The site on the crp-type HTH domain of the anaerobic regulatory protein from Aggregatibacter actinomycetemcomitans poses a problem of mixed chemistry. Aromatic and aliphatic side chains lie among acids, bases and exposed backbone, so a binder has to cover nonpolar surface without stranding the polar groups beside it. The binder here is an antibody Fv.

Target sequence: MNAEERLAAFIYNLSQRYSARGFSAREFRLTMTRGDIGNYLGLTVETISRLLGRFQKLGVLSVQGKYITINNMA

Starting design: VH: EVQLVESGGGLVQPGGSLRLSCAASGFTLSDYEMNWVRQAPGKGLEWVGEITPKLLSSTTHYAESVKGRFTISRDDSKNSLYLQMNSLKTEDTAVYYCARDPGNFLIPPDDEDEDVPWGQGTTVTVSS VL: DIVMTQTPLSLSVTPGQPASISCKSSQSLLIASGRNPLNWVLQKPGQSPQRLIYEASNRASGVPDRFSGSGSGTDFTLKISRVEAEDVGVYYCMQELTLDTFGQGTKLEIK

Backbone model:
């Protein structure tokens, strides 16, 4: 998977794991810094920041502090 | 019954080390974001740091005033949270509390009351 | 870091009268879902802090209904409709949008 696909899969997997625990699949805390995410995925902070910025511009998700809101599951 | 109990406080010299413990009962610690908060004598509350749930790889974050000196850890088998404090300074003198965030979302799905009281605190005094 | 500013820092109230405490954040706390991760915490004399309000307006379990929270974005208010003697203590607002930060505290006293 390319970097964009890896980040999207990571977010989707977290959404599903929260849902399996009875929490919202569409709004959840992601209390990981961009550095934390990069270390987990093997991607640079710059790449994570650029990809999250693109996802937000497309209206797919919003990232505000610790919180992710998924606006479109496509 | 949901409960948090801090321990391990005491008197220590500047430059010394101390490890605080927070024992949880009534819930699984590793499912929640956990925090250390301190209160210097006569002062307000100050956030010290956090450890994220196991789901988020148990990453830790710290206030700048303690970064590099304090380490938060969790022992899942003992359902306990720890604060390792090194290179202690007199300004670290405070009552230390552990506290649970309310979880991923502010209300549990089953309408269960999840309001976890703060612990009683443990006092750390750093004095020469 | 998000700075939380409380006003007033001290409040003297006659029993039975209302009280109001303001909390302003240096950045909006409003997330896309419409929620605001803003808590109100009370520390009574000699006690540990206890949560009164979460998500700006929801009362924590066991908190009397004379306490109410309101506001969104950057401006938040805690109101006590009728102050009682047991309400004395220091009230803090705290944001959880980013790294947790507390306001300076508001000391409530009975006149």
């Amino acid at each position: 998977m390319n970097a964009e696909e890896r980040l999207a899969a990571f977010i989707y997997n977290l959404s599903q794991r929260y849902s399996a625990r009875g929490f919202s699949a569409r709004e959840f805390r992601l209390t990981m810094t961009r550095g934390d995410i990069g270390n987990y995925l093997g991607l640079t902070v710059e790449t994570i920041s650029r990809l999250l910025g693109r996802f937000q511009k497309l209206g797919v998700l919003s990232v505000q502090g610790k919180y992710i809101t998924i606006n479109n599951m496509a | 019954e949901v409960q948090l109990v801090e321990s391990g406080g005491g008197l220590v010299q500047p430059g010394g080390s101390l490890r605080l413990s927070c024992a949880a009962s009534g819930f699984t610690l590793s499912d929640y974001e956990m925090n250390w908060v301190r209160q210097a004598p006569g002062k307000g509350l100050e956030w010290v740091g956090e450890i994220t749930p196991k789901l988020l790889s148990s990453t830790t974050h710290y206030a700048e005033s303690v970064k590099g000196r304090f380490t938060i850890s969790r022992d899942d088998s003992k359902n306990s949270l720890y604060l390792q404090m090194n290179s202690l300074k007199t300004e670290d003198t405070a009552v230390y509390y552990c506290a649970r965030d309310p979880g991923n979302f502010l209300i549990p799905p089953d309408d269960e009351d999840e309001d976890v009281p703060w612990g009683q605190g443990t006092t750390v005094t750093v004095s020469s | 870091d998000i700075v939380m500013t409380q006003t007033p820092l001290s409040l003297s109230v006659t029993p039975g009268q209302p009280a109001s405490i303001s909390c302003k954040s240096s950045q909006s706390l409003l997330i896309a879902s419409g929620r605001n991760p803003l808590n109100w915490v009370l520390q009574k004399p000699g006690q540990s802090p206890q949560r009164l309000i979460y998500e700006a307006s929801n009362r924590a379990s066991g908190v009397p209904d004379r306490f109410s929270g309101s506001g969104s974005g950057t401006d938040f208010t805690l109101k006590i409709s009728r102050v009682e003697a047991e309400d004395v203590g220091v009230y803090y607002c705290m944001q959880e949008l980013t790294l947790d930060t507390f306001g300076q505290g508001t000391k409530l006293e009975i006149k």

All structures and effects below are computed by structure prediction, and none is measured. Binder residues carry the prefix VH or VL, with sequential numbering along each chain in place of an antibody scheme; unprefixed residues belong to the target. Each trial edits the parent sequence, meaning the best design so far.

Trial 1 makes VL Ile31→Leu in CDR-L1, which is predicted to render the binder more potent. Isoleucine rests against Gln64 and Tyr67 on the target's strands. Leucine keeps both and also reaches Glu27, while the nearby VL Ser33 backbone gains a hydrogen bond to that glutamate. Moving the branch point outward may suit this surface better. The edit is carried forward.

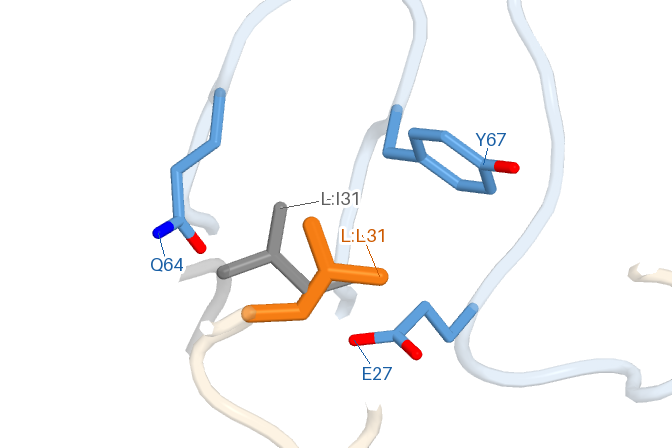
VL Ile31→Leu, with the old side chain in gray, the new one in orange, and target Glu27, Gln64 and Tyr67 in blue. Throughout, dashed lines are the polar contacts of just the one model drawn; the text follows the consensus of the predictions, so the two can differ.

Trial 2: the VL Glu96→Gln variant, edited in CDR-L3, is modelled to bind less tightly than the parent sequence. A salt bridge with Arg29 becomes a hydrogen bond. The bridges from VH Asp31 to Arg21 and VL Arg35 to Glu27 also disappear, so the cost may not be local. The edit is dropped.

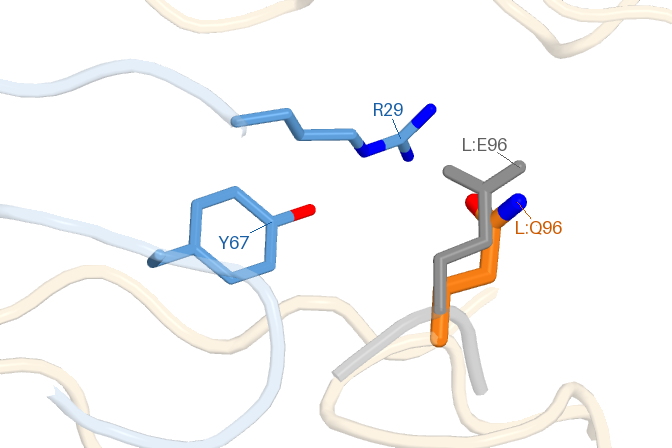
VL Glu96→Gln beside target Arg29 and Tyr67.

Trial 3 introduces VH Phe105→Ile in CDR-H3, and computed binding resembles that of the parent sequence. Either side chain lies against Arg29 and Tyr67, which suggests that this contact needs no aromatic ring. Phenylalanine stays.

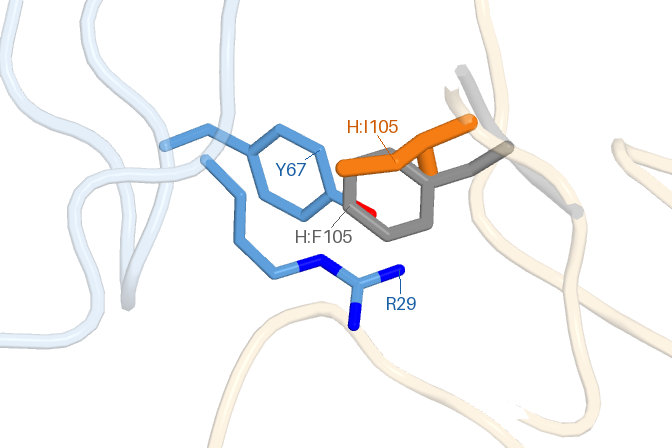
VH Phe105→Ile with target Arg29 and Tyr67.

In trial 4 the binder acquires VH Leu55→Met in CDR-H2, and the complex is expected to be more stable. Both residues nestle against Leu14, Arg17 and Tyr18 on a target helix. Flexible, unbranched methionine may fit there more comfortably, although the unchanged partners do not establish this. The edit is kept despite the loss of the VH Asp31 salt bridge to Arg21.

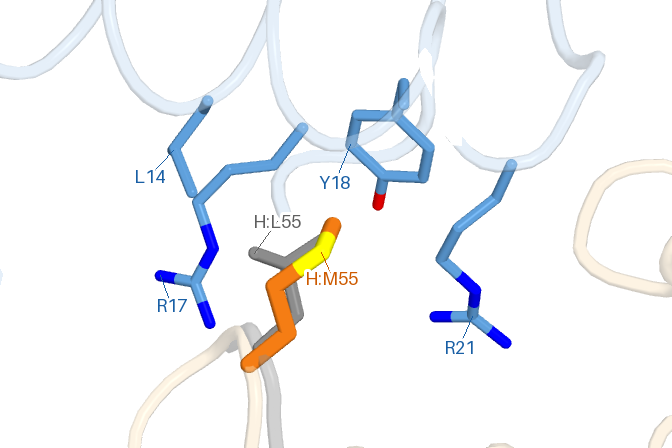
VH Leu55→Met among target Leu14, Arg17, Tyr18 and Arg21.

Trial 5 pairs VH Phe105→Ile with VH Leu106→Arg, making the binder slightly more potent in the prediction. CDR-H3 shifts toward a target loop. VH Ile105 leaves Arg29 and Tyr67 and only grazes Phe23 and Ser24. Where VH Leu106 touched Tyr18, the arginine lies on Phe23 and hydrogen-bonds to the Arg21 backbone. VH Ile107 also gains a main-chain bond with Gly22, and VH Asn104 one to the Arg29 backbone. The isoleucine alone was neutral in an earlier parent, hinting that the arginine or the combination matters. Both edits are carried forward.

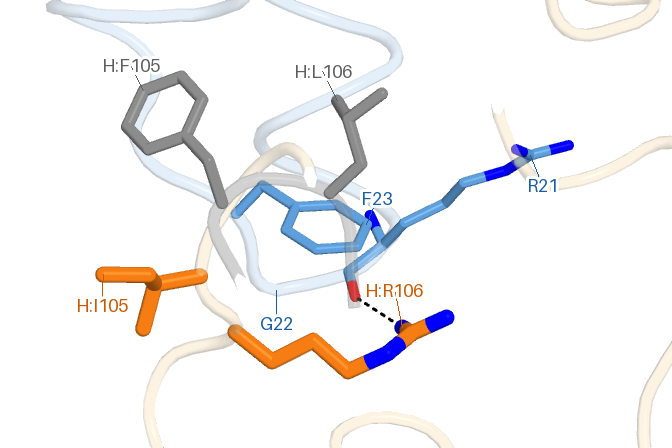
VH Leu106→Arg and VH Phe105→Ile near target Arg21, Gly22 and Phe23, with the old binder laid onto the new pose.

Trial 6: the VL Leu97→Glu variant is predicted to bind less tightly than the parent sequence. This CDR-L3 position keeps its main-chain bond with Lys66 and its contact with Gln64, but loses Tyr67. A carboxylate is costly to strip of water and probably replaces leucine poorly against this surface. Leucine is retained.

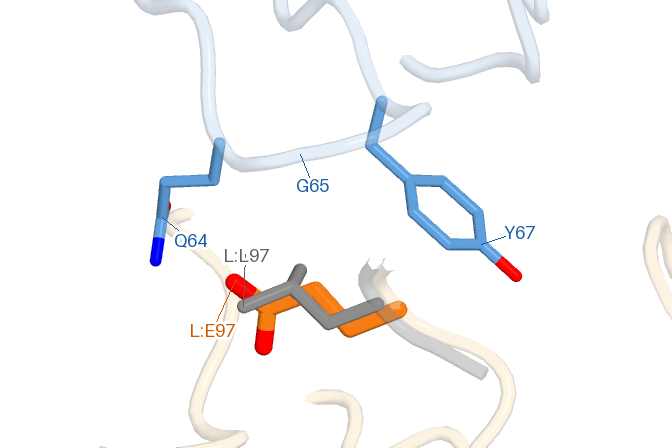
VL Leu97→Glu beside target Gln64, Gly65 and Tyr67.

Trial 7 tests VH Asn104→Trp in CDR-H3, and modelled binding stays close to that of the parent sequence. Asparagine sits among Tyr18, Phe23, Phe28 and Arg29 and bonds to the Arg29 backbone, whereas tryptophan merely brushes Phe23. The contacts do not explain why giving up so much costs so little. The edit is not kept.

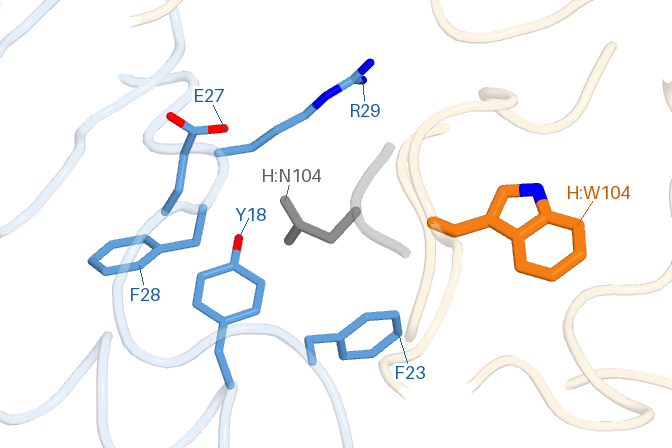
VH Asn104→Trp with target Tyr18, Phe23, Phe28 and Arg29.

Trial 8 applies the reversions VH Arg106→Leu and VL Leu31→Ile, with which the complex is expected to be less stable. VH Leu106 still touches Phe23 but cannot make the side-chain hydrogen bond to the Arg21 backbone, and VL Ile31 no longer reaches Glu27. This agrees with trials 1 and 5, although the loss cannot be divided between the edits. Neither is adopted.

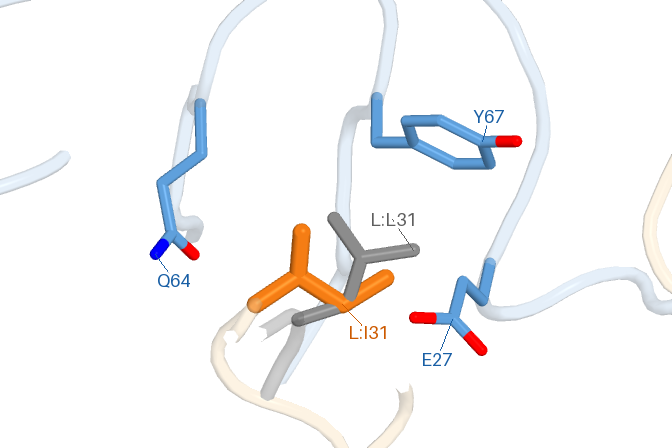
VL Leu31→Ile beside target Glu27, Gln64 and Tyr67.

Trial 9 combines VH Thr59→Tyr with VL Arg35→Tyr, leaving predicted potency about the same. In CDR-H2, threonine touches only Asp36, while tyrosine adds Met32 and hydrogen bonds to Asn39 and the backbones of Asp36 and Tyr40. In CDR-L1, the salt bridge to Glu27 gives way to a glancing contact. A gain may be cancelling a loss, but neither edit is tested alone, and both are set aside.

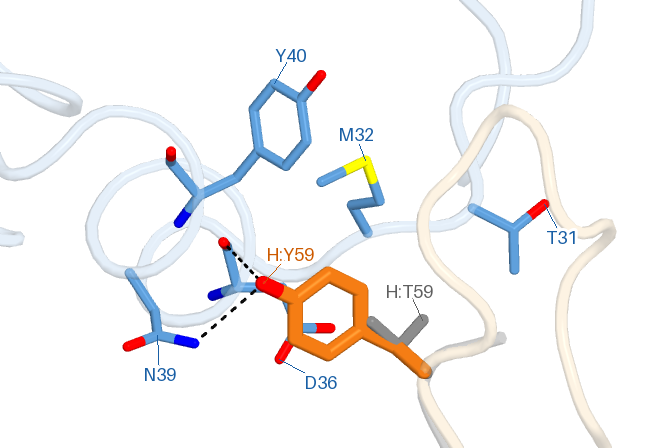
VH Thr59→Tyr among target Met32, Asp36, Asn39 and Tyr40.

Trial 10: the VL Glu96→Gln variant, remade in the current background, is computed to bind about as tightly as the parent sequence. Glutamine again trades the Arg29 salt bridge for a hydrogen bond, and now also leans on that arginine. No other salt bridge is lost this time, which may account for the difference from trial 2. Glutamate stays.

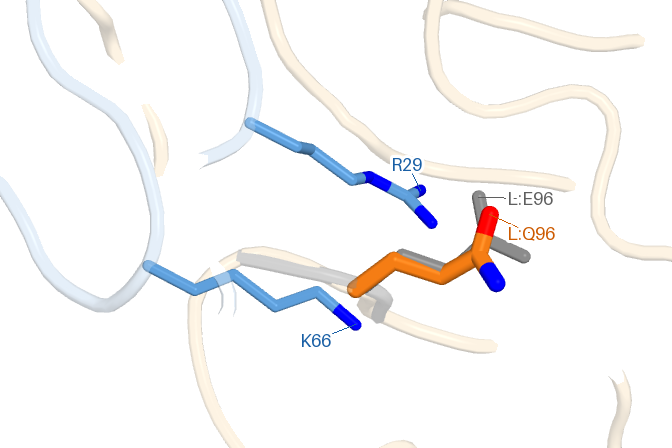
VL Glu96→Gln with target Arg29 and Lys66.

Trial 11 places VH Ser57→Val in CDR-H2, and predicted binding resembles that of the parent sequence. Serine hardly reaches Tyr40, while valine settles against both Tyr40 and Met32. Extra nonpolar contact here seems to be worth little, and the edit is dropped.

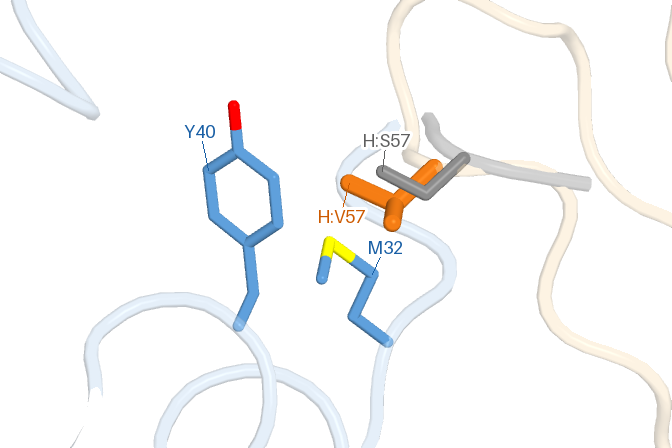
VH Ser57→Val beside target Met32 and Tyr40.

With VH Ile105→Asp in trial 12, the complex is expected to be about as stable as before. Isoleucine only skims Phe23 and Ser24, and aspartate bonds to Ser24 backbone to backbone. Tolerance of such different chemistry suggests that this side chain contributes little. The parent sequence stands.

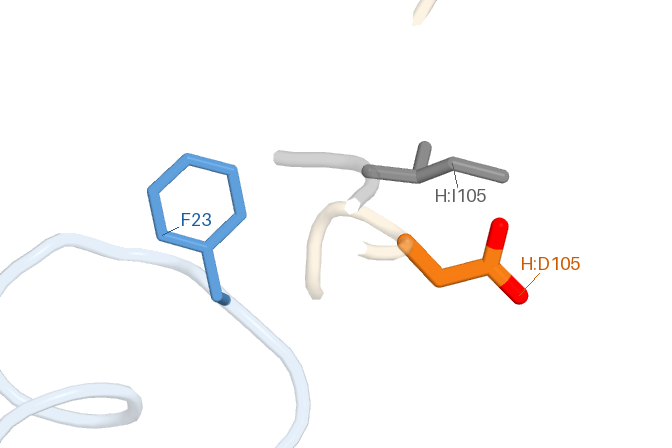
VH Ile105→Asp near target Phe23.

Trial 13 joins VH Asn104→Thr to VL Leu97→Phe, rendering the modelled binder neither more nor less potent. Threonine keeps only Phe23 among the asparagine's partners. Phenylalanine retains Gln64 and the Lys66 main-chain bond while exchanging Tyr67 for Gly65. Set against trial 6, this hints that VL position 97 accepts another nonpolar residue more readily than an acid, though the pairing clouds the comparison. Neither edit is kept.

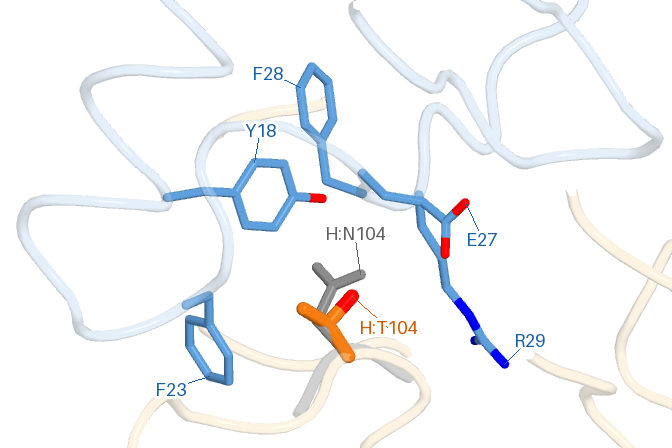
VH Asn104→Thr with target Tyr18, Phe23, Phe28 and Arg29.

Trial 14: the VH Ile107→Ser variant is predicted to bind about as tightly as the parent sequence. Both residues hold CDR-H3 to Gly22 through main-chain atoms, which plausibly explains why a small polar side chain serves equally well. Isoleucine remains.

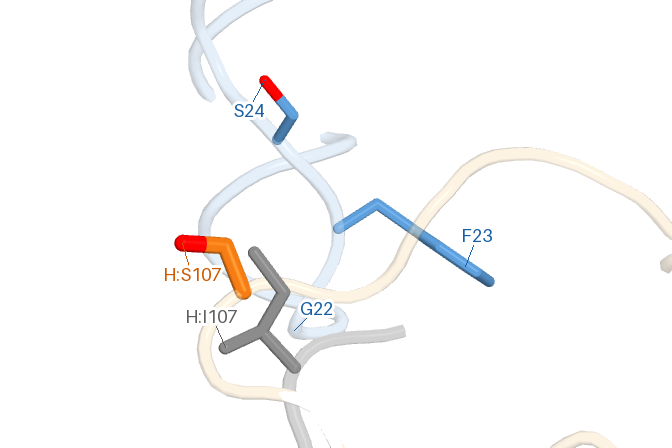
VH Ile107→Ser along target Gly22, Phe23 and Ser24.

Trial 15 makes VH Met55→Ile, and computed binding trails that of the parent sequence. Isoleucine keeps Leu14, Arg17 and Tyr18 and even adds Arg21, but elsewhere VH Glu50 loses its salt bridge to Lys66 and VL Leu31 leaves Glu27. Since leucine also fares worse than methionine, a branched side chain may seat the binder less well on this helix. Methionine is retained.

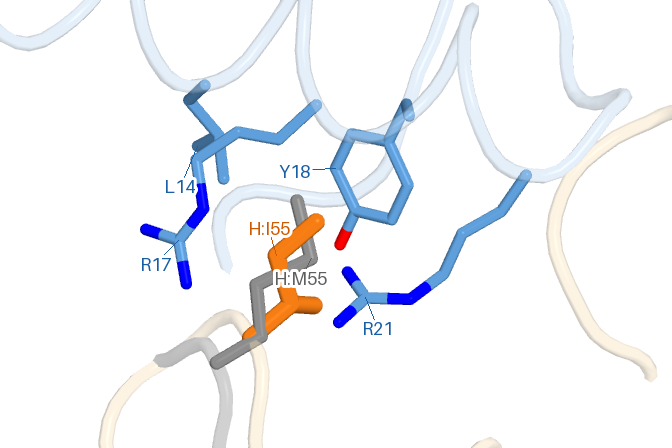
VH Met55→Ile among target Leu14, Arg17, Tyr18 and Arg21.

When the binder takes on VH Gly103→Gln in trial 16, the predicted stability of the complex hardly moves. Glycine lies at the edge of contact with Arg29 and Tyr67, and glutamine reaches Phe23 instead. CDR-H3 appears to have room for a side chain here without profiting from it, so glycine stays.

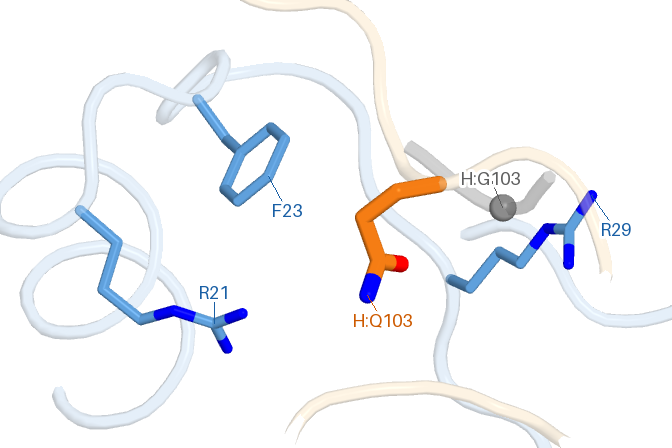
VH Gly103→Gln with target Arg21, Phe23 and Arg29.

Trial 17, VH Ile107→Leu, leaves the binder's computed potency essentially unchanged. The main-chain bond with Gly22 persists, and leucine adds contact with Ser24. As with serine, the backbone seems to do the work at this position. The edit is not carried forward.

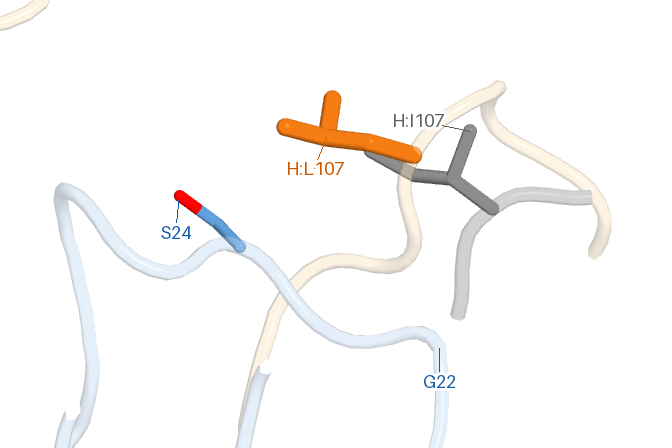
VH Ile107→Leu beside target Gly22 and Ser24.

Trial 18: the VL Glu96→Thr variant is modelled to bind slightly more tightly than the parent sequence. The salt bridge with Arg29 is replaced by a hydrogen bond from the binder's backbone, with no changes elsewhere. Together with trial 10, this suggests that an acid is dispensable here in the current background. The edit is kept.

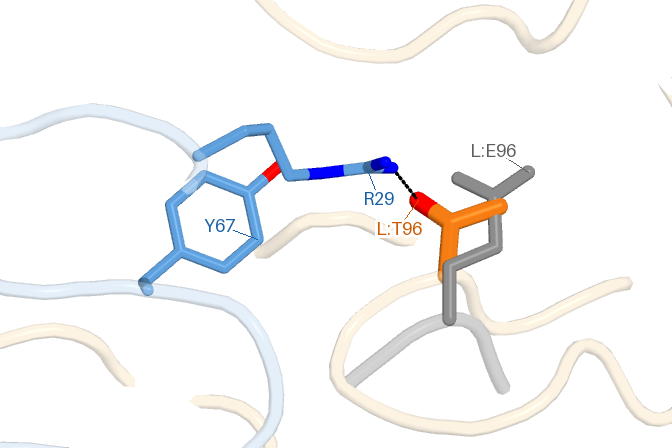
VL Glu96→Thr with target Arg29 and Tyr67.

Trial 19 introduces VL Thr96→Arg, and predicted binding surpasses that of the parent sequence. The backbone hydrogen bond to Arg29 remains, but the positive side chains now lie close together, which would ordinarily be unfavorable. VH His61 gains contact with Thr33, while VH Glu33 lets go of Thr31 and Lys66. In the resulting structure VH Glu33 pairs with Arg29 and may soften the repulsion, but the contacts do not clearly explain the gain. The edit is adopted.

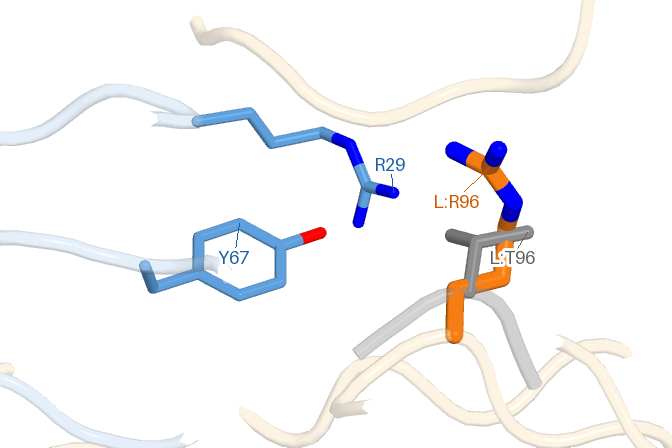
VL Thr96→Arg with target Arg29 and Tyr67.

The trial 19 variant is the best design overall, with a confidently modelled interface and predicted binding far better than at the start. Its net edits are VH Leu55→Met, VH Phe105→Ile, VH Leu106→Arg, VL Ile31→Leu and VL Glu96→Arg.

Final design: VH: EVQLVESGGGLVQPGGSLRLSCAASGFTLSDYEMNWVRQAPGKGLEWVGEITPKMLSSTTHYAESVKGRFTISRDDSKNSLYLQMNSLKTEDTAVYYCARDPGNIRIPPDDEDEDVPWGQGTTVTVSS VL: DIVMTQTPLSLSVTPGQPASISCKSSQSLLLASGRNPLNWVLQKPGQSPQRLIYEASNRASGVPDRFSGSGSGTDFTLKISRVEAEDVGVYYCMQRLTLDTFGQGTKLEIK

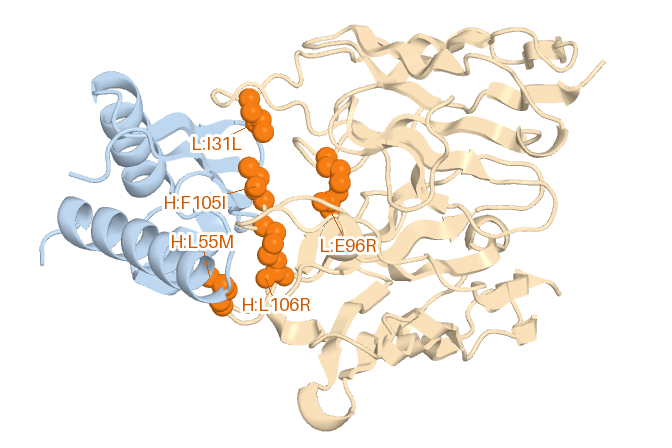
The whole final complex, with the target pale blue, the binder pale orange and the side chains that differ from the start as orange spheres.

Against this target, the predictions favor well-shaped nonpolar side chains on both the helix and the strands. VH position 55 does best with methionine against Leu14, Arg17 and Tyr18, and VL position 31 with leucine against Gln64 and Tyr67. VL position 97 appears to want a nonpolar side chain beside its main-chain bond with Lys66. Along the stretch from Arg21 to Ser24, the favored arrangement has VH Arg106, introduced together with VH Ile105, lying on Phe23 and bonding to the target backbone. VH positions 105 and 107 bond through their own backbones and tolerate varied side chains. Beside Arg29, arginine is the best residue tried at VL position 96, for reasons that remain uncertain.

Salt bridges from VH Asp31 to Arg21, VH Glu33 to Arg29, VH Glu50 to Lys66 and VL Arg35 to Glu27 also span the modelled interface, though none of these binder residues is edited alone. The predictions argue against leucine or isoleucine at VH position 55, isoleucine at VL position 31 and glutamate at VL position 97, and they give no clear reward for added bulk at VH positions 57, 103 or 104.